User: The target is quercetin 2,3-dioxygenase from Pseudomonadota.

Target sequence: MVDDFVMTGPTFAPHLHAGISVVTVLFEDSVGEFLSRDTLGLDVELRAGDLYWLAAASGAAHEETPGEGARIHALQIFVNLPNRLKTQPARAIHVRADDVITVKGPKHRVRDLLAQSNEIRGTGGMPDEIVMLDGILESGGIFDHKLSDDLQAWIYVVSGALCVRCEDNKRALCAGRATTIGVGSATQIALEANEGAHFVLVAAKPISEPLFNA

Starting minibinder sequence: SLEAEEIVQVASVYEEGNNKLRPQVIDKEGNLKQVLLEFESEKERKYYMERLLDLVRKGKLKELVELVREIIREVKSKIKELDKEKYIFFNNYN

This is the structural model for those sequences.
Amino acid sequence: MVDDFVMTGPTFAPHLHAGISVVTVLFEDSVGEFLSRDTLGLDVELRAGDLYWLAAASGAAHEETPGEGARIHALQIFVNLPNRLKTQPARAIHVRADDVITVKGPKHRVRDLLAQSNEIRGTGGMPDEIVMLDGILESGGIFDHKLSDDLQAWIYVVSGALCVRCEDNKRALCAGRATTIGVGSATQIALEANEGAHFVLVAAKPISEPLFNA
Amino acid sequence: SLEAEEIVQVASVYEEGNNKLRPQVIDKEGNLKQVLLEFESEKERKYYMERLLDLVRKGKLKELVELVREIIREVKSKIKELDKEKYIFFNNYN
Repeated sequence: MVDDFVMTGPTFAPHLHAGISVVTVLFEDSVGEFLSRDTLGLDVELRAGDLYWLAAASGAAHEETPGEGARIHALQIFVNLPNRLKTQPARAIHVRADDVITVKGPKHRVRDLLAQSNEIRGTGGMPDEIVMLDGILESGGIFDHKLSDDLQAWIYVVSGALCVRCEDNKRALCAGRATTIGVGSATQIALEANEGAHFVLVAAKPISEPLFNA
Repeated sequence: SLEAEEIVQVASVYEEGNNKLRPQVIDKEGNLKQVLLEFESEKERKYYMERLLDLVRKGKLKELVELVREIIREVKSKIKELDKEKYIFFNNYN
């Protein structure tokens, strides 16, 4: 089951995360606030178009609630942490929609959610080279993305249908489906939507460590 | 079927309803898995959740894994759901 969700009432029950980052992308069609309260001691209001990065690391507990009258449309993504960071204190990063760079073309609008987050890259909890795109293609829209050959990528369709083209390969995706692009398998990704699509793209370097601390 | 011994990392634990916990874990193969654990009472669920939270506050991740394994072995009622994930897991390990 895919984890983009719409929420209007009482929230996720209190829960814990450990050893990973949890990234919340609040889509632009959200209305009102998404309220987060956690063991980091901060009450945070997330609004449409925001991104919240919780590097849970040694552990964090939190609770999330739509504000009064809110309608929240969001995606939550687990991103694993290198072993050295798993024992560090949890931390959080709030990227406001106003700080997000948008790439616009005739039939596409793509938000590069982390483009202006250079200050927080490499500080622990967020990979040095991570890309997160929140993109909308209109009918007949095309968006070309250059993928560094040391990154792996993941592409998820929130709504509509998307054709992912990498050199000689094409993959058709409908809403709720995802595909992966392995390290070094492509340097250019073309995203095409005959009848429109809303997609998310995540790209990062693989972690070259044992999966567990054996 | 998720066996306790296959768990190598605990990613999340959610409370659900009055008497359930939903651990989300990573197995030896790097796959995100989950199971819904039903306790006999809200009090028992709270007891285990408080122990889990204590280990999280202390950063004791290996002990967290062992406690989740213990709970899975001891709980008599398990509701196994489809292997579809509630979260999208970007597996950035090789």

Model: All structures and binding effects discussed here are predicted, not measured.

User: Does the binder mutation Gly30Val leave binding unchanged?

Model: No, predicted binding drops sharply. Gly30, in the binder's third strand, only grazes target Leu211, and with valine the binder has no reliable placement. The site may need glycine's small size or backbone flexibility, since so light a contact hardly explains the loss. The starting design remains the current lead.

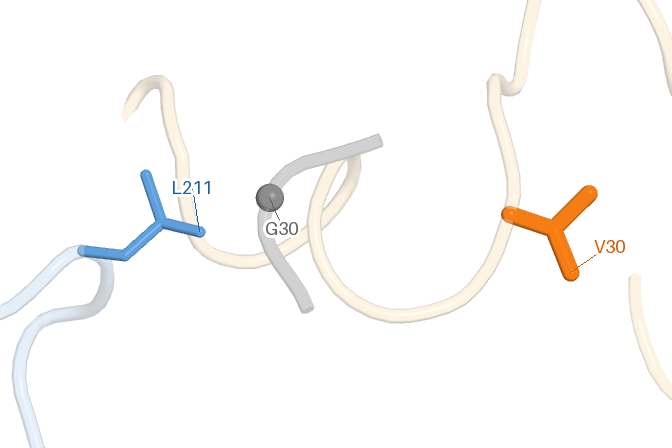
Gly30Val is laid onto the earlier pose near target Leu211, with the old side chain gray, the new one orange and target residues blue. Dashes in these pictures mark polar contacts in a single prediction; the text follows the consensus of the predictions, so the two can differ.

User: Is the variant with Glu29Leu, Val56Tyr and Phe89Met worth pursuing?

Model: No, it is predicted to bind far worse. In the current lead, loop residue Glu29 brushes target Leu211, Val56 in the first helix rests against target Leu16 and Gly59, and loop residue Phe89 meets target Phe78. The variant has no dependable binding mode. Tyrosine may crowd the helix contact, but no single mutation can be blamed.

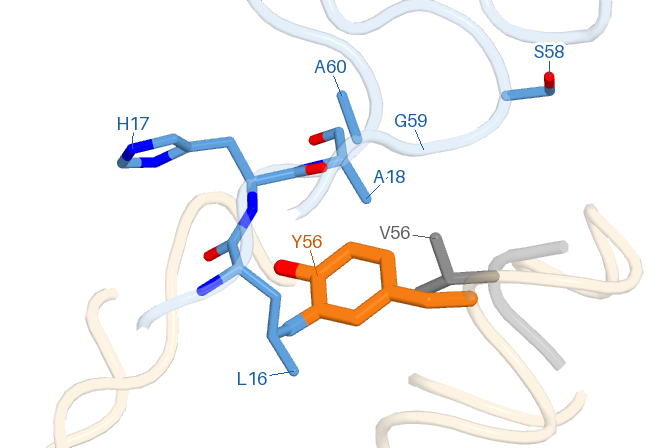
Val56Tyr is shown with target Leu16, Gly59 and Ala60.

User: Compare Ser12Asn with the current lead: which binds more tightly?

Model: Neither; the predictions look equivalent, so serine stays. Both side chains hydrogen-bond from the binder's first strand to target His17, and asparagine also contacts target Phe78. Elsewhere, binder Glu85 gains a salt bridge with target Arg177, while binder Gln9 loses its hydrogen bond to the backbone of target Gly19. Either small polar residue seems to serve.

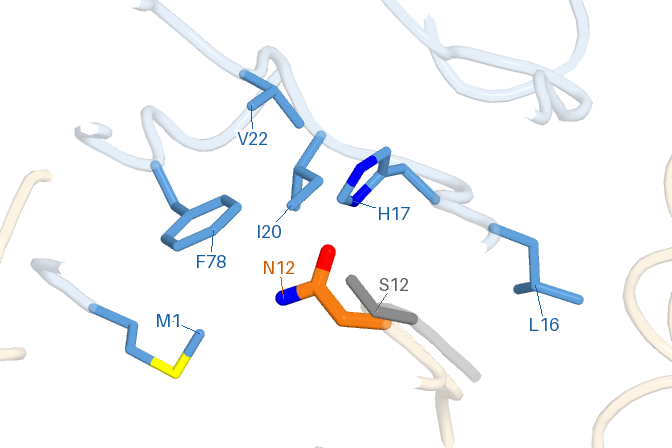
Ser12Asn is shown with target His17 and Phe78.

User: Does Phe90Arg leave binding unchanged?

Model: No, predicted binding goes down, and the mutation is dropped. Phe90, in the binder's terminal loop, lies against target Gln152, Trp154, Val202 and Ala204. With arginine, the binder's position becomes uncertain. This largely nonpolar patch probably suits an aromatic ring better than a charge.

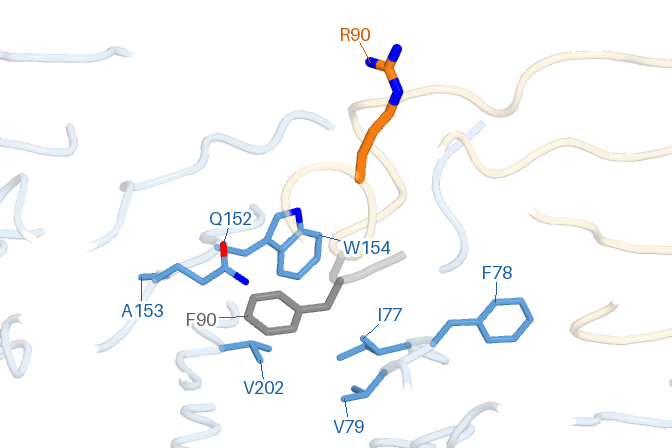
Phe90Arg is laid onto the earlier pose beside target Gln152, Trp154 and Val202.

User: Is Glu85Ser worth pursuing?

Model: Not for binding, which is predicted to stay about the same. Glu85, in the terminal loop, skims target Met1 and Val2, whereas serine hydrogen-bonds to target Arg177. Binder Gln24 and Leu82 also reach target Met1, and binder Lys86 forms a backbone hydrogen bond with target Val2. These additions bring no clear benefit, so the current lead stands.

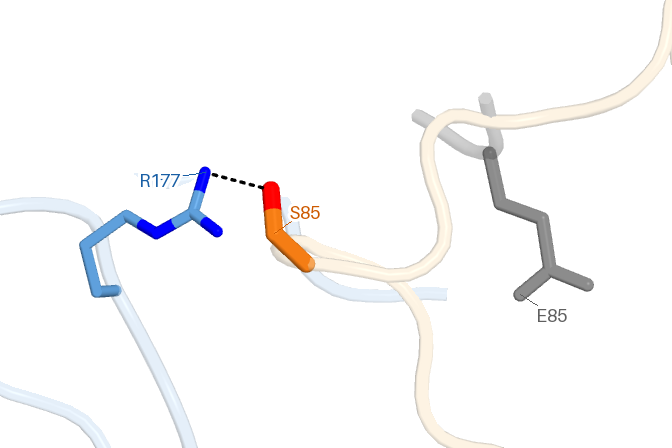
Glu85Ser is shown with target Arg177, the old binder laid onto the new pose.

User: Which binds more tightly, Gln9Lys or the current lead?

Model: The current lead does, by a wide predicted margin. Its Gln9, in the first strand, hydrogen-bonds to the backbone of target Gly19, while the lysine variant finds no convincing fit. The site may favor a neutral amide, which can both donate and accept hydrogen bonds.

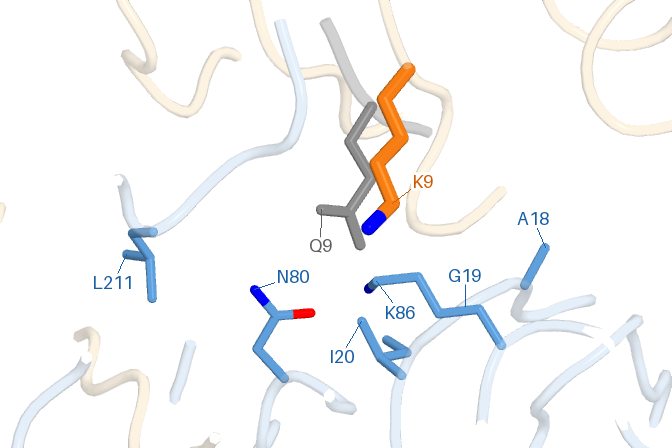
Gln9Lys is shown with target Gly19, Lys86 and Leu211.

User: Do Glu15Met, Asn18Asp and Glu85Lys together leave binding unchanged?

Model: No, predicted binding rises greatly, and this variant becomes the current lead. In the first strand, Met15 settles against target Ala13 and Pro14, which glutamate only brushed. Binder loop position 18 has no lasting target contact before or after. Lys85 trades faint contact with target Met1 and Val2 for faint contact with target Arg177.

Binder Gln9 moves its hydrogen bond from the backbone of target Gly19 to that of target Phe212 and leans against that residue. Binder Tyr14 gains target Met1, and binder Leu61 loses target Lys86. Methionine plausibly suits its nonpolar neighbors better than glutamate, but this variant cannot separate the three mutations.

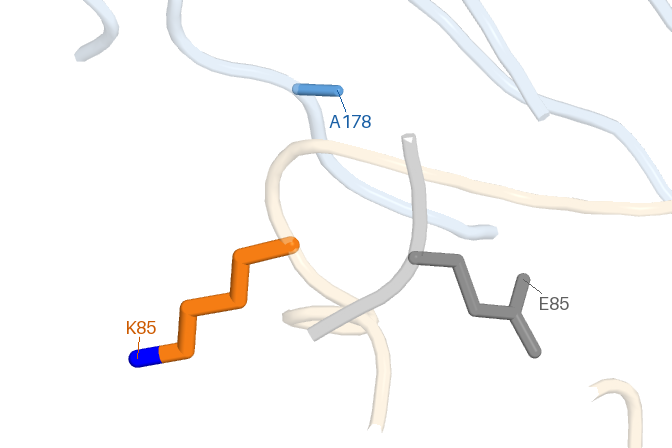
Glu85Lys is shown with target Ala178, the old binder laid onto the new pose.

User: Is the variant with Gln9Leu, Val10Trp and Tyr87Ile worth pursuing?

Model: No, its computed binding is far weaker than the current lead's. Beforehand, Gln9 bonds to the backbone of target Phe212, its strand neighbor Val10 grazes target Ala18, and loop residue Tyr87 contacts target Met1. Afterward, no trustworthy complex emerges. Losing the amide, adding tryptophan's bulk or removing the tyrosine ring could each contribute.

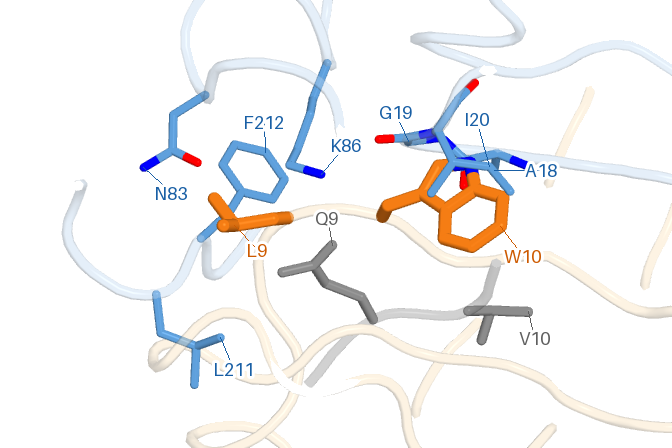
Val10Trp and Gln9Leu are laid onto the earlier pose near target Ala18, Gly19 and Phe212.

User: Compare Ala11Pro with the current lead: which binds more tightly?

Model: Neither has a predicted edge, so alanine stays. Both residues, in the first strand, touch target Ile20 and share a backbone hydrogen bond with target Ala18. Proline lacks a backbone NH, so the bond presumably uses its carbonyl.

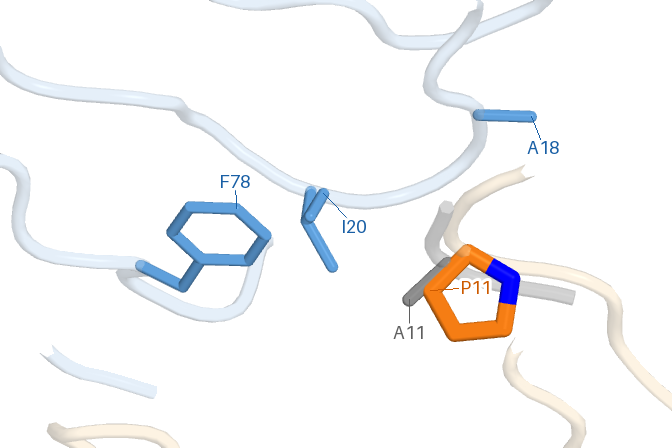
Ala11Pro is shown with target Ala18, Ile20 and Phe78.

User: Do Ala11Val, Tyr14Phe and Asn92Ser leave binding unchanged?

Model: Yes, predicted binding is essentially unchanged, and none is kept. Valine preserves the contacts with target Ala18 and Ile20. Further along the strand, Phe14 retains target His15 and His17 but loses target Met1, suggesting the hydroxyl is dispensable. In the terminal loop, Asn92 skims target Asn80, Gln152 and Ile207, and serine only Asn80. The backbone of binder Asn91 gains a hydrogen bond to target Asn80.

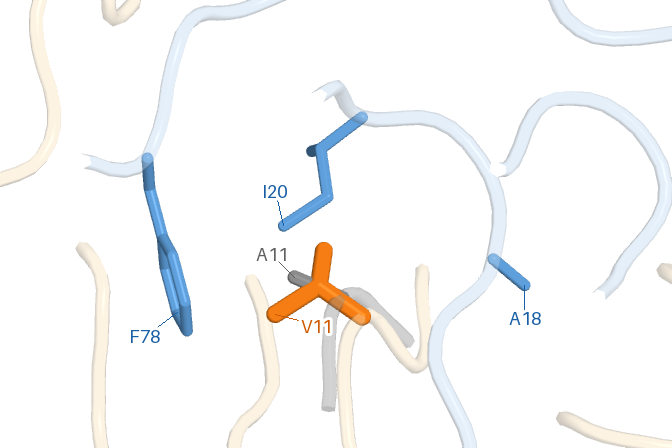
Ala11Val is shown with target Ala18, Ile20 and Phe78.

User: Is the variant with Leu61Glu, Ser77Ala and Asn92Ser worth pursuing?

Model: No, it is expected to bind far worse. In the current lead, Leu61 in the second helix sits against target Ser58 and Phe212, loop residue Ser77 has no persistent target contact, and Asn92 has only light ones. The variant cannot be placed with confidence. A charge replacing leucine beside an aromatic ring is a plausible cause, though it is not isolated here.

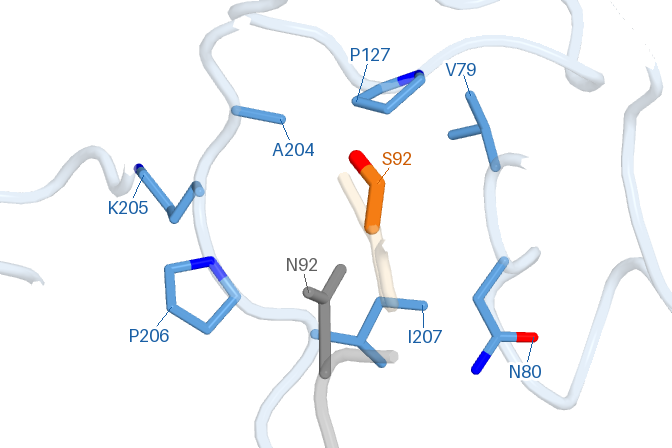
Asn92Ser is laid onto the earlier pose near target Asn80 and Ile207.

User: Which binds more tightly, Gln9Tyr or the current lead?

Model: The predictions strongly favor the current lead. Glutamine nestles against target Phe212 and bonds to its backbone, whereas tyrosine leaves the binding mode unresolved. Since lysine also fares badly, as does leucine in combination, the site probably depends on glutamine's shape and hydrogen bonding together.

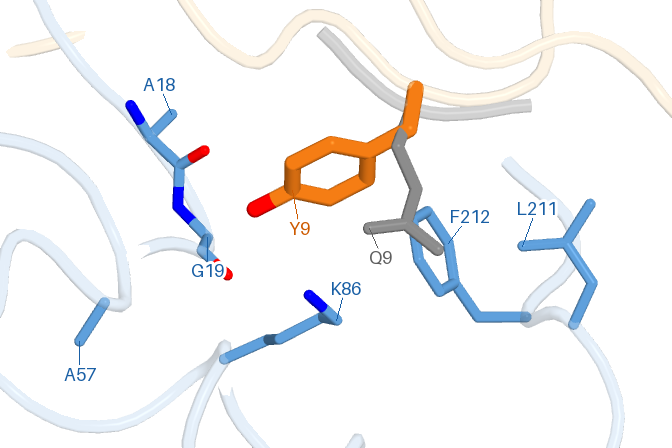
Gln9Tyr is shown with target Lys86, Leu211 and Phe212.

User: Does Asn92Ser alone leave binding unchanged?

Model: Yes, modelled binding is about the same, so asparagine stays. Of the light contacts with target Asn80, Gln152 and Ile207, only the first remains, while binder Tyr93 gains a hydrogen bond to the backbone of target Phe212. This points toward Leu61Glu or Ser77Ala as the source of the earlier loss.

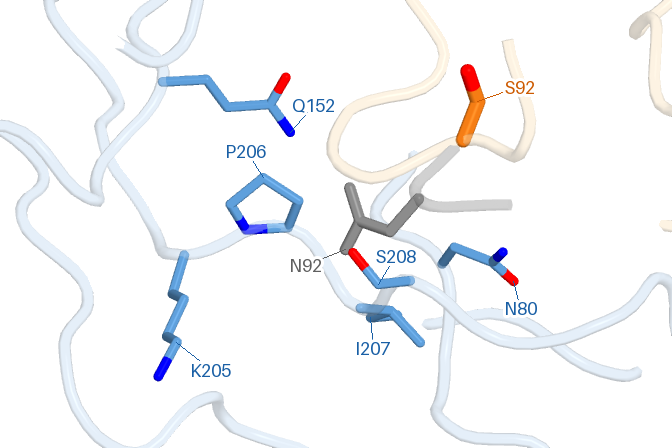
Asn92Ser is shown with target Asn80, Gln152 and Ile207.

User: Is Val56Ala worth pursuing?

Model: Yes, it is predicted to bind better and becomes the current lead. Valine contacts target Leu16, Gly59 and Ala60, and alanine keeps only Leu16. However, binder Leu53 now reaches target Pro14 and binder Leu64 reaches target Leu16, although binder Tyr14 loses target Met1. A smaller side chain may let the helices settle closer, which also fits the poor result of the variant containing Val56Tyr.

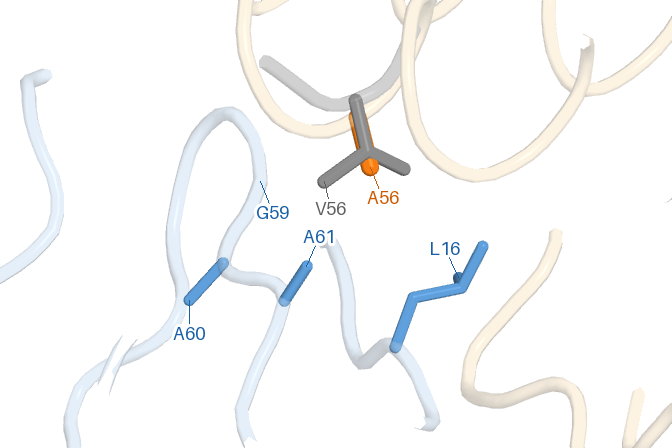
Val56Ala is shown with target Leu16, Gly59 and Ala60.

User: Compare Lys85Glu with the current lead: which binds more tightly?

Model: Neither; they are predicted to be comparable, and lysine stays. Lys85 shares a backbone hydrogen bond with target Val2, while glutamate forms a salt bridge with target Arg177. Restoring the original residue makes little difference, so the earlier large gain more likely comes from Glu15Met, though Asn18Asp is not excluded.

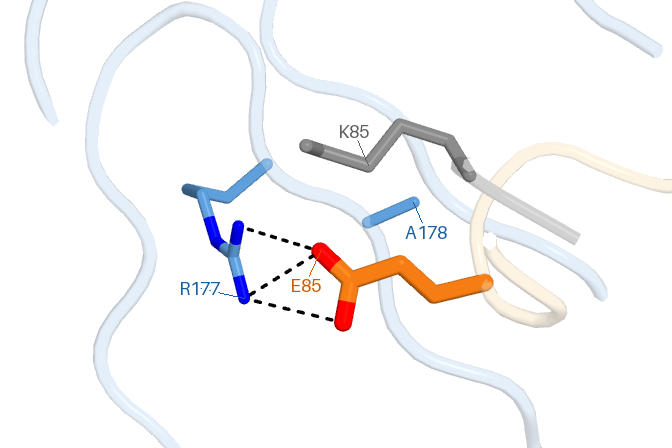
Lys85Glu is shown with target Arg177 and Ala178, the old binder laid onto the new pose.

User: Which design is best overall?

Model: The one carrying Glu15Met, Asn18Asp, Val56Ala and Glu85Lys. It is predicted to bind far better than the start, with a confidently modelled interface.

Final sequence: SLEAEEIVQVASVYMEGDNKLRPQVIDKEGNLKQVLLEFESEKERKYYMERLLDLARKGKLKELVELVREIIREVKSKIKELDKKKYIFFNNYN

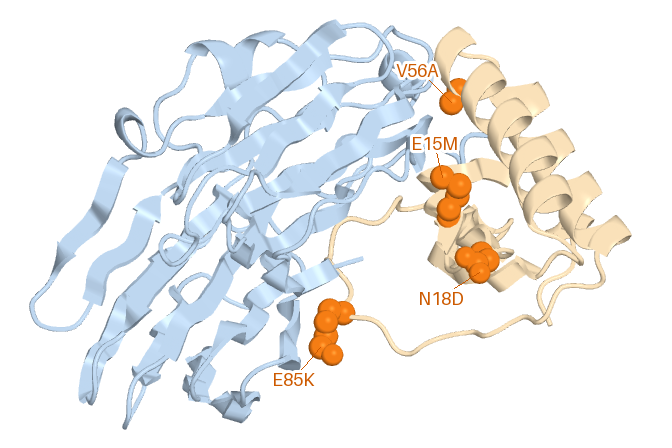
The final complex shows the target in pale blue and the binder in pale orange, with side chains that differ from the start as orange spheres.

User: What does this target want from a binder?

Model: The predictions favor a first strand whose Ala11 and Val13 pair with the backbone of target Ala18 and Leu16. Along it, they favor glutamine at position 9, bonding to target Lys86 and the Phe212 backbone, and probably a nonpolar residue at 15 against target Ala13 and Pro14. Binder position 14 accepts either tyrosine or phenylalanine beside target His15 and His17.

In the binder's helices, they favor a small residue at 56, with Leu53 and Leu64 around target Leu16, and probably leucine at 61 against target Phe212. In its terminal loop, phenylalanine is preferred to arginine at 90. Binder positions 11, 12, 85 and 92 tolerate the substitutions tried.

The predictions argue against replacing binder Gln9 or putting valine at 30 and, less certainly, against bulk at 56 or a negative charge at 61.